Biochemist: An aspartate sits on a helix of our target, between a hydrophobic patch and a run of glutamates. The protein is the ParE toxin of a type II toxin-antitoxin system, parDE, from Flavobacteriales, and the binder is a nanobody.

The target sequence is: MAFRVRLSIDAHRELKKAKCFYEAMDKKMEFLIDFDEHIEFLEQNPHLFQIHYRNVRIVHFKIFPYSLHYNIIDGTVTVLNIIRQSQSF

The starting nanobody is: QVQLVESGGGLVQAGGSLRLSCAASGSLINRYNFGWYRQAPGKQRELVAAIFARDIRIQGDFVKGRFTISRGNAKNTVYLQMNSLSVEDTAVYYCAARRRGSPSNEYGYWGQGTQVTVSS

Backbone model:
């Protein structure tokens, strides 16, 4: 059984930014494959990751330095944001 | 497994338009991502456009907004709308599919191709 996954307005905006960034680096296809693999994960197993704060769950990309922040309500997964992890200084 | 059959190719004058169709059949079609590739004689096969879940799309640099990939309502048909065609767009166009979650980023399933010929 698959869950319905939707992206918030904030998540759409961040996805657009990331697509533009990786298009300039000629990595747009690889980035979108990594993104799509994690959307599929949320469709199949959204409860696997623990709630971190304020009912938000986090899944990290495999290759690219991004994470999906999401919740689950009534069988629907909402990606609340897509956050780029920066290196610590 | 998925099988892919392209249609809609043909001869068109420069500046014209064509719509290519890709009929997908098999099990678990909703678990595949789709793309269009093309290959001109003597050239490497190159990405034209790809479509992912939630209609997220990409296109090759040479497309410059002229081509649009889409999926049909039933999700078993993939389209390529080609506008403002030029002679440089002459090629065999292939529908391709990749199983979501596979360990390779490469597209593993291909149609037979459909010829697009643009005359000046």

How do they meet?

Structural biologist: With each chain numbered sequentially, rather than by an antibody scheme, that aspartate is Asp36. The nanobody reaches it with Asn33 of CDR1, Phe52 of CDR2 and Arg100 of CDR3, while CDR2 also covers the target's Leu15, Met29 and Leu32. All the structures and outcomes we discuss are computed predictions, untested by experiment.

Biochemist: What does Arg100Tyr do in CDR3?

Structural biologist: Predicted binding is weaker. Arg100 forms salt bridges with the target's Asp36 and Glu43 and lies against Glu40. With tyrosine, the nanobody cannot be placed reliably, plausibly because a neutral ring cannot replace those charge pairs.

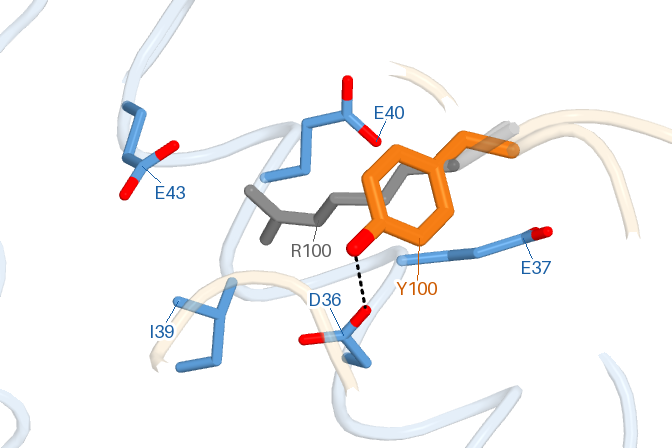
Arg100Tyr is shown with the old side chain gray, the new one orange, and target residues Asp36, Glu37, Ile39, Glu40 and Glu43 blue. Here and below, any dashes link polar atoms that lie close in one sampled model; a bond that most other predictions lack is treated as absent in the text.

Biochemist: And Arg54Ala, in CDR2?

Structural biologist: That variant ranks far better and becomes the parent sequence, on which further changes are made and judged. Arginine hydrogen-bonds to the backbone of target Val5 and rests against Arg6 and Leu7, whereas alanine only grazes Leu7. However, the binder's Ala53 gains a backbone hydrogen bond to target Asp36 and contact with Ile39, although binder Arg98 loses its salt bridge to target Glu37. Removing a bulky cation beside a target arginine may let the loop settle.

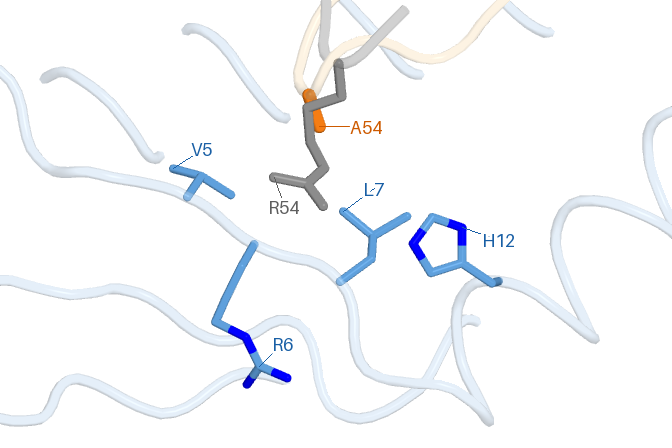
Arg54Ala is shown with target Val5, Arg6, Leu7 and His12.

Biochemist: How does Arg98Ile fare in CDR3?

Structural biologist: Predicted binding is sharply reduced. Arg98 leans on target Ile33, which might seem a natural partner for isoleucine, yet the variant has no dependable binding geometry. Arginine's reach or charge may matter near this acidic helix.

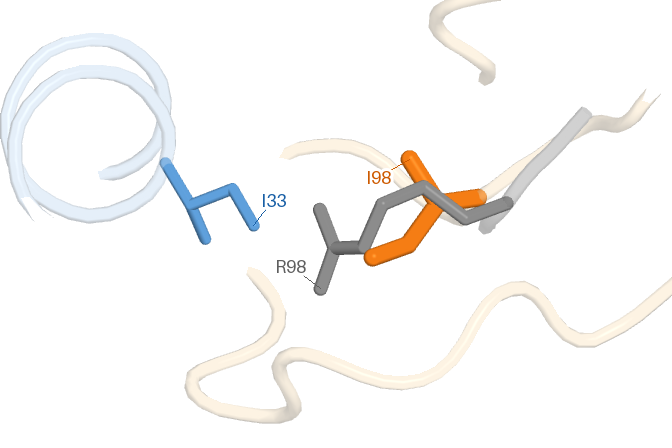
Arg98Ile appears beside target Ile33.

Biochemist: What about Phe52Ile in CDR2 together with Asn105Val in CDR3?

Structural biologist: The pair ranks worse. Ile52 keeps the ring's contacts with target Leu32 and Asp36 but trades Met29 for Phe35. Val105 retains target Ile33 and adds Glu30, while binder Ile58 loses target Lys28. A branched side chain may fit less well than a flat ring, but either change could be responsible.

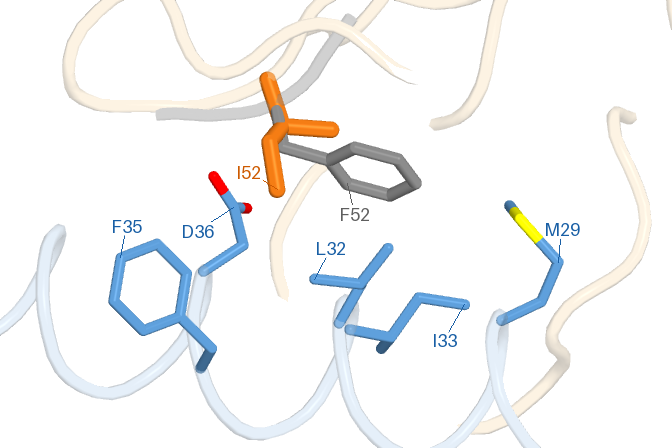
Phe52Ile is drawn with target Met29, Leu32, Ile33, Phe35 and Asp36.

Biochemist: What happens with Ala53Ile in CDR2?

Structural biologist: It is expected to be a much weaker binder. Alanine sits against target Asp36 and Ile39, with its backbone bonded to the aspartate. Isoleucine yields no trustworthy arrangement, suggesting too little room for its bulk.

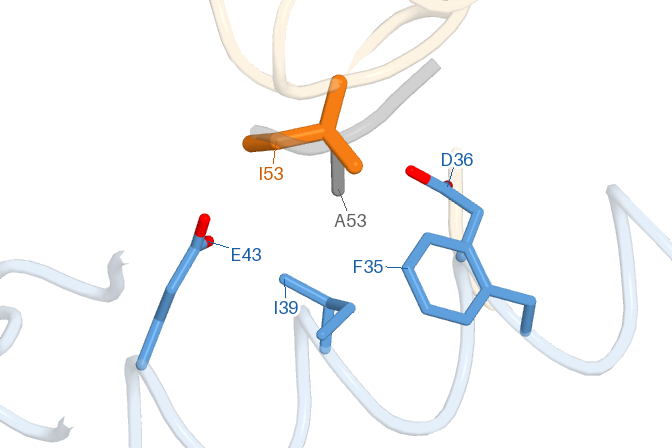
Ala53Ile is shown among target Phe35, Asp36, Ile39 and Glu43.

Biochemist: And Phe52Trp, next door?

Structural biologist: That is predicted to diminish binding. Tryptophan keeps target Met29, Leu32 and Asp36 and adds Ile33. But binder Ala53 loses its hydrogen bond to target Asp36 and its contact with Ile39, and binder Ile56 leaves target Leu15. The larger ring seems to displace the rest of the loop.

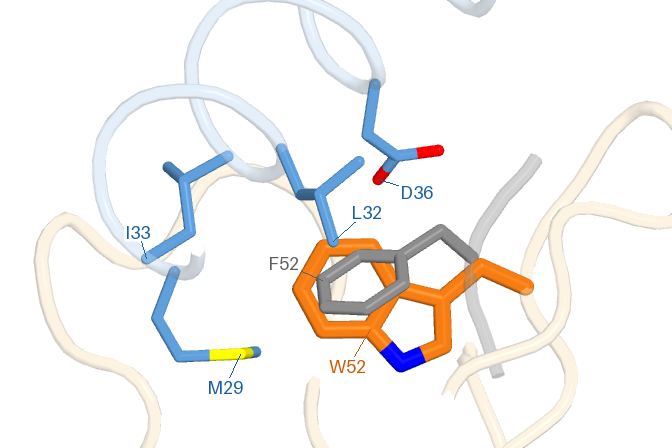
Phe52Trp appears with target Met29, Leu32, Ile33 and Asp36.

Biochemist: Suppose Arg31Leu in CDR1 comes with Arg98Lys?

Structural biologist: Predicted binding is far weaker. In the parent sequence, Arg31 forms a salt bridge with target Glu40, and Arg98 contacts target Ile33. The variant's placement is uncertain. Leucine cannot make that bridge, but its effect cannot be separated from the lysine's.

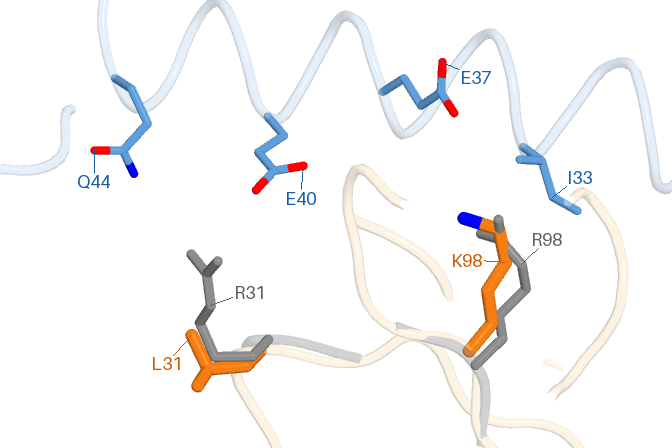
Arg98Lys and Arg31Leu are shown with target Ile33, Glu37, Glu40 and Gln44.

Biochemist: How does Arg100Lys compare?

Structural biologist: It ranks worse. Lysine still lies against target Glu40 but makes neither salt bridge, to Asp36 or to Glu43. Charge alone appears insufficient, perhaps because arginine's broad guanidinium group can span carboxylates that a single amine cannot.

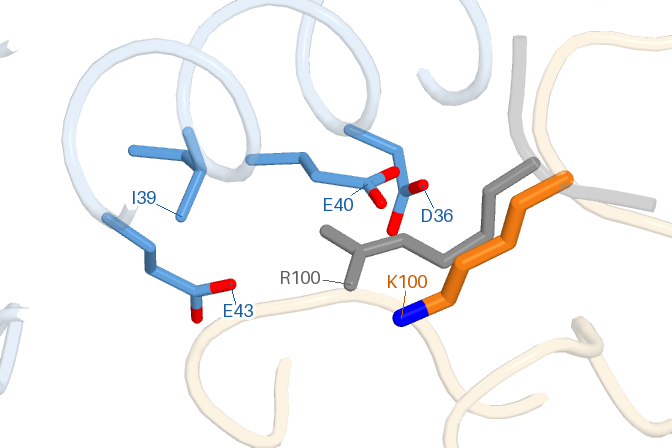
Arg100Lys is drawn with target Asp36, Ile39, Glu40 and Glu43.

Biochemist: What of Arg98Lys with Gly101Ala, both in CDR3?

Structural biologist: Predicted binding is greatly reduced. Beforehand, Arg98 meets target Ile33 and Gly101 just brushes target Glu40; afterwards, no reliable complex emerges. Both variants carrying Lys98 fare badly, which casts suspicion on it, although neither isolates it.

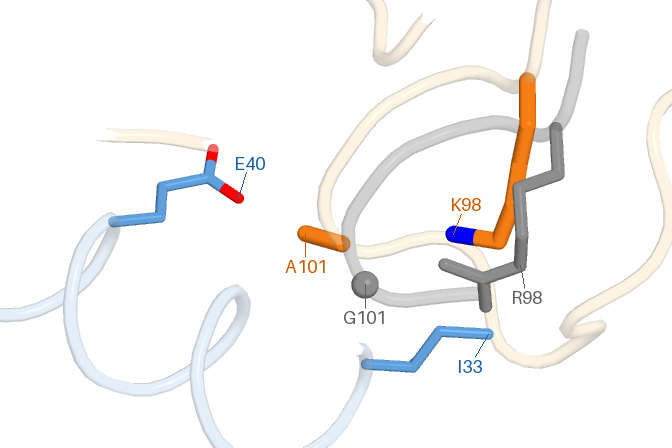
Gly101Ala and Arg98Lys appear with target Ile33 and Glu40.

Biochemist: And Ala53Asp with Asn105Tyr?

Structural biologist: This variant ranks far worse. Ala53 normally nestles against target Asp36 and Ile39, and Asn105 against target Ile33, but the replacements cannot be positioned with confidence. A carboxylate beside Asp36 would probably be repelled, though the bulky tyrosine may contribute.

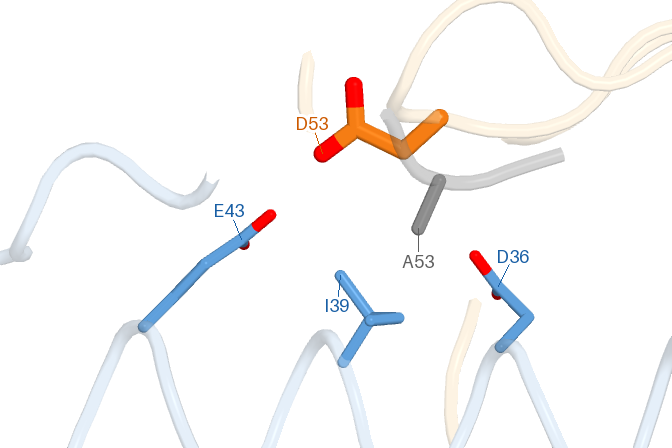
Ala53Asp is shown with target Asp36, Ile39 and Glu43.

Biochemist: What does Phe52Tyr do?

Structural biologist: It is predicted to diminish binding greatly. Of the target's Met29, Leu32 and Asp36, the ring keeps only Leu32, and binder Ile58 also loses target Met29. The added hydroxyl may be hard to accommodate in this largely nonpolar spot.

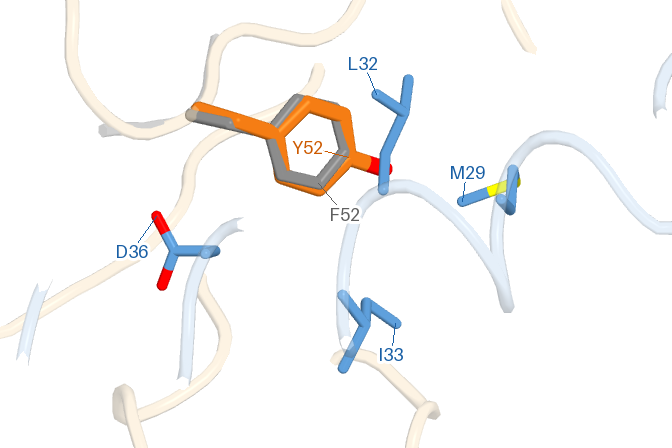
Phe52Tyr is drawn with target Met29, Leu32, Ile33 and Asp36.

Biochemist: How about Arg57Thr in CDR2 with Tyr107Phe in CDR3?

Structural biologist: Predicted binding is improved, and both changes enter the parent sequence. Arg57 hardly reaches target Lys19, whereas Thr57 hydrogen-bonds to it through the backbone. Phe107 touches target Met29 more lightly than tyrosine does. Binder Ala54 now rests on target Leu7, while binder Ile56 loses target Phe35. Removing a positive charge near Lys19 may help, but neither change can take the credit alone.

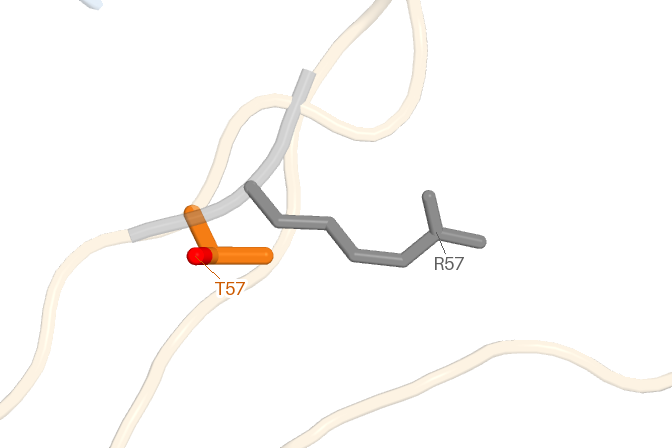
Arg57Thr is shown with no target residue close enough to be drawn.

Biochemist: On that background, what does Arg100Gly do?

Structural biologist: It is expected to be a far weaker binder. Both salt bridges vanish, and glycine only skims target Asp36 and Glu40. The binder's Arg98 and Gly101 backbone pick up Asp36, but CDR2 loses packing against the target's Leu7, Leu32 and Asp36 while regaining Phe35. The rearrangement apparently cannot replace the arginine.

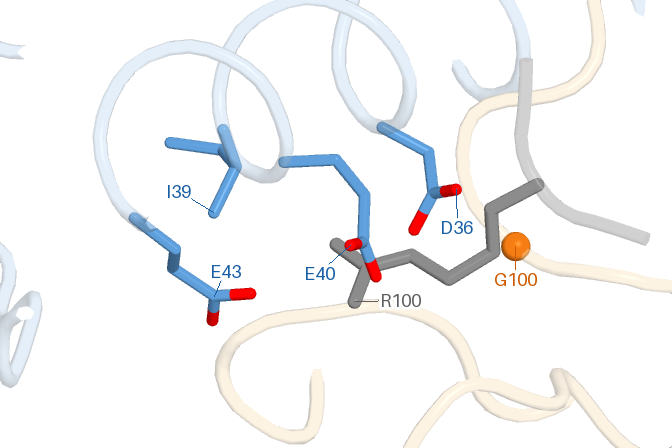
Arg100Gly appears with target Asp36, Ile39, Glu40 and Glu43.

Biochemist: And Arg100Tyr in this parent sequence?

Structural biologist: Predicted binding is much weaker. Tyrosine hydrogen-bonds to target Asp36 and lies against it and Glu40, but the salt bridges at this position are gone. Binder Arg98 and the Gly101 backbone engage target Glu37, and binder Ala54 loses target Leu7. A neutral hydrogen bond seems a poor exchange for the charge pairs.

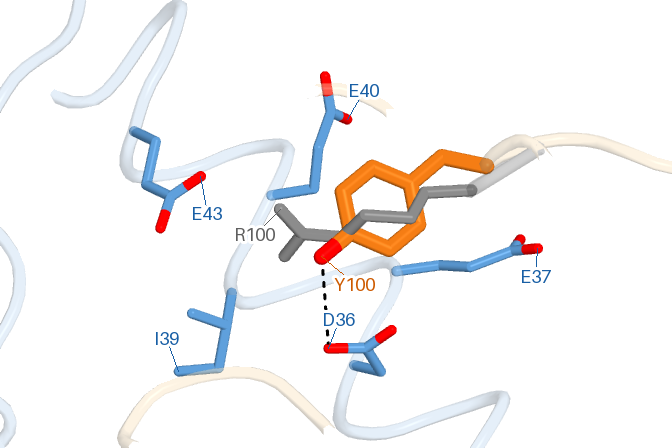
Arg100Tyr is drawn with target Asp36, Glu37, Ile39, Glu40 and Glu43.

Biochemist: What comes of Arg31Lys with Thr57Val?

Structural biologist: Predicted binding is essentially unchanged, so the parent sequence stays. Here Arg31 only brushes target Glu40 and Gln44, and lysine makes no lasting contact. Val57 keeps the backbone bond to target Lys19. Binder Ile56 and Phe107 gain packing against target Phe35 and Met29, respectively, while binder Ala54 loses target Leu7.

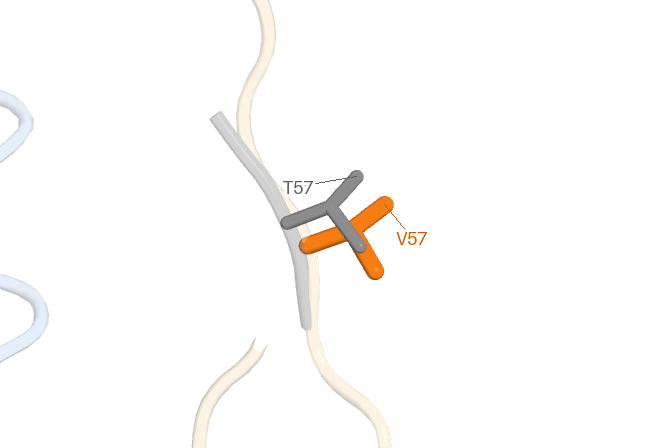
Thr57Val appears with no target residue near enough to include.

Biochemist: And Thr57Val by itself?

Structural biologist: It ranks about the same and is not carried forward. The bond to target Lys19 persists, and CDR2 again trades target Leu7 for Phe35. Since that bond uses the backbone, threonine's hydroxyl appears dispensable.

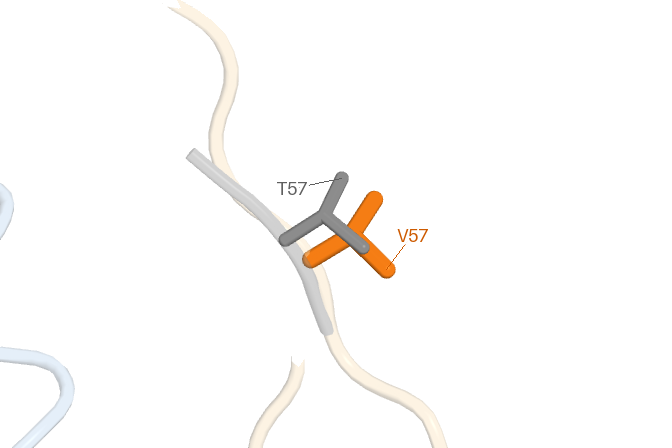
Thr57Val is shown alone, with no target residue within drawing distance.

Biochemist: What about Ile56Phe in CDR2?

Structural biologist: That is predicted to boost binding, and it joins the parent sequence. Isoleucine contacts target Leu15 and Leu32; phenylalanine keeps both and extends to His12 and Lys16. Binder Ile58 gains contact with target Lys19 as binder Thr57 loses its bond there, and binder Phe52 gives up target Ile33 and Asp36. Broader coverage of the helix by the new ring probably outweighs those losses.

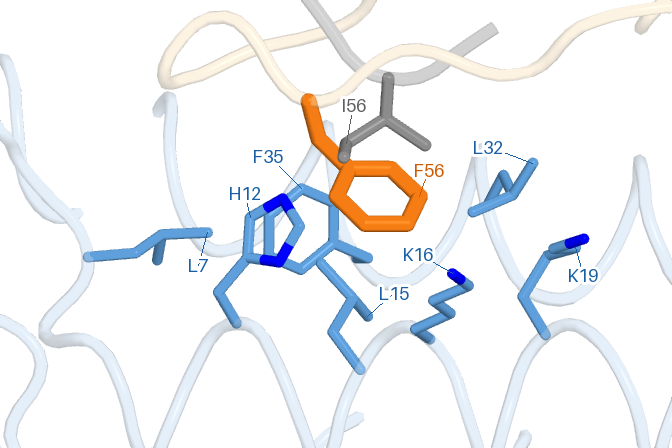
Ile56Phe is shown with target Leu7, His12, Leu15, Lys16, Lys19, Leu32 and Phe35.

Biochemist: How does Arg98Ser fare?

Structural biologist: It ranks far worse. Arginine's contact with target Ile33 disappears, and serine finds no stable partner. As with isoleucine, lost length or charge may be responsible, although the contacts alone don't explain so large an effect.

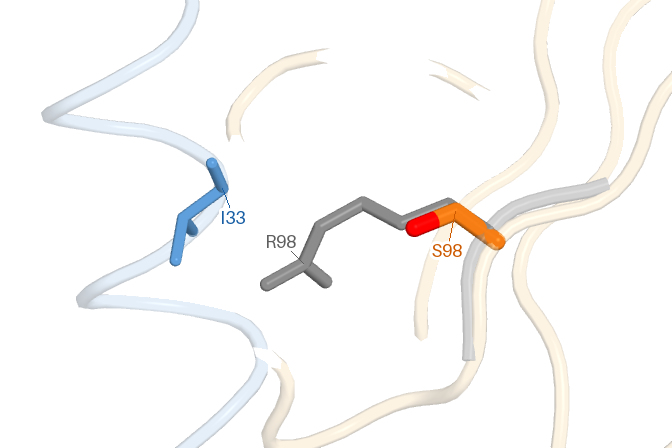
Arg98Ser is drawn beside target Ile33.

Biochemist: Which variant ranks best overall?

Structural biologist: The one carrying Arg54Ala, Ile56Phe, Arg57Thr and Tyr107Phe. Its predicted binding is far stronger than the starting nanobody's, and its interface is modelled with confidence.

Its sequence is: QVQLVESGGGLVQAGGSLRLSCAASGSLINRYNFGWYRQAPGKQRELVAAIFAADFTIQGDFVKGRFTISRGNAKNTVYLQMNSLSVEDTAVYYCAARRRGSPSNEFGYWGQGTQVTVSS

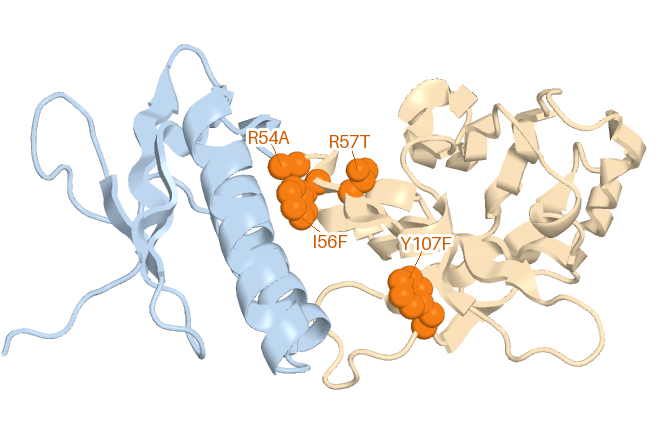
The whole final complex is shown with the target pale blue, the binder pale orange, and side chains that differ from the start as orange spheres.

Biochemist: So what does this target want from a binder?

Structural biologist: Along the acidic helix, the predictions favor arginine at binder position 100, bridging target Asp36 and Glu43, and at 98, over target Ile33. The binder's Asn33 and Ala53 backbone also hydrogen-bond to Asp36. Its Arg31 pairs with target Glu40, though lysine there appears tolerated.

In CDR2, they favor phenylalanine at 52 over target Met29 and Leu32, and at 56 over target Leu15 and its neighbours, with small alanines at 53 and 54. Position 57 accepts threonine or valine. They argue against replacing Arg98 or Arg100, even with lysine at 100, against enlarging or hydroxylating the ring at 52, and against bulk at 53 or arginine at 54. An acidic side chain facing the target's Asp36 is probably best avoided too.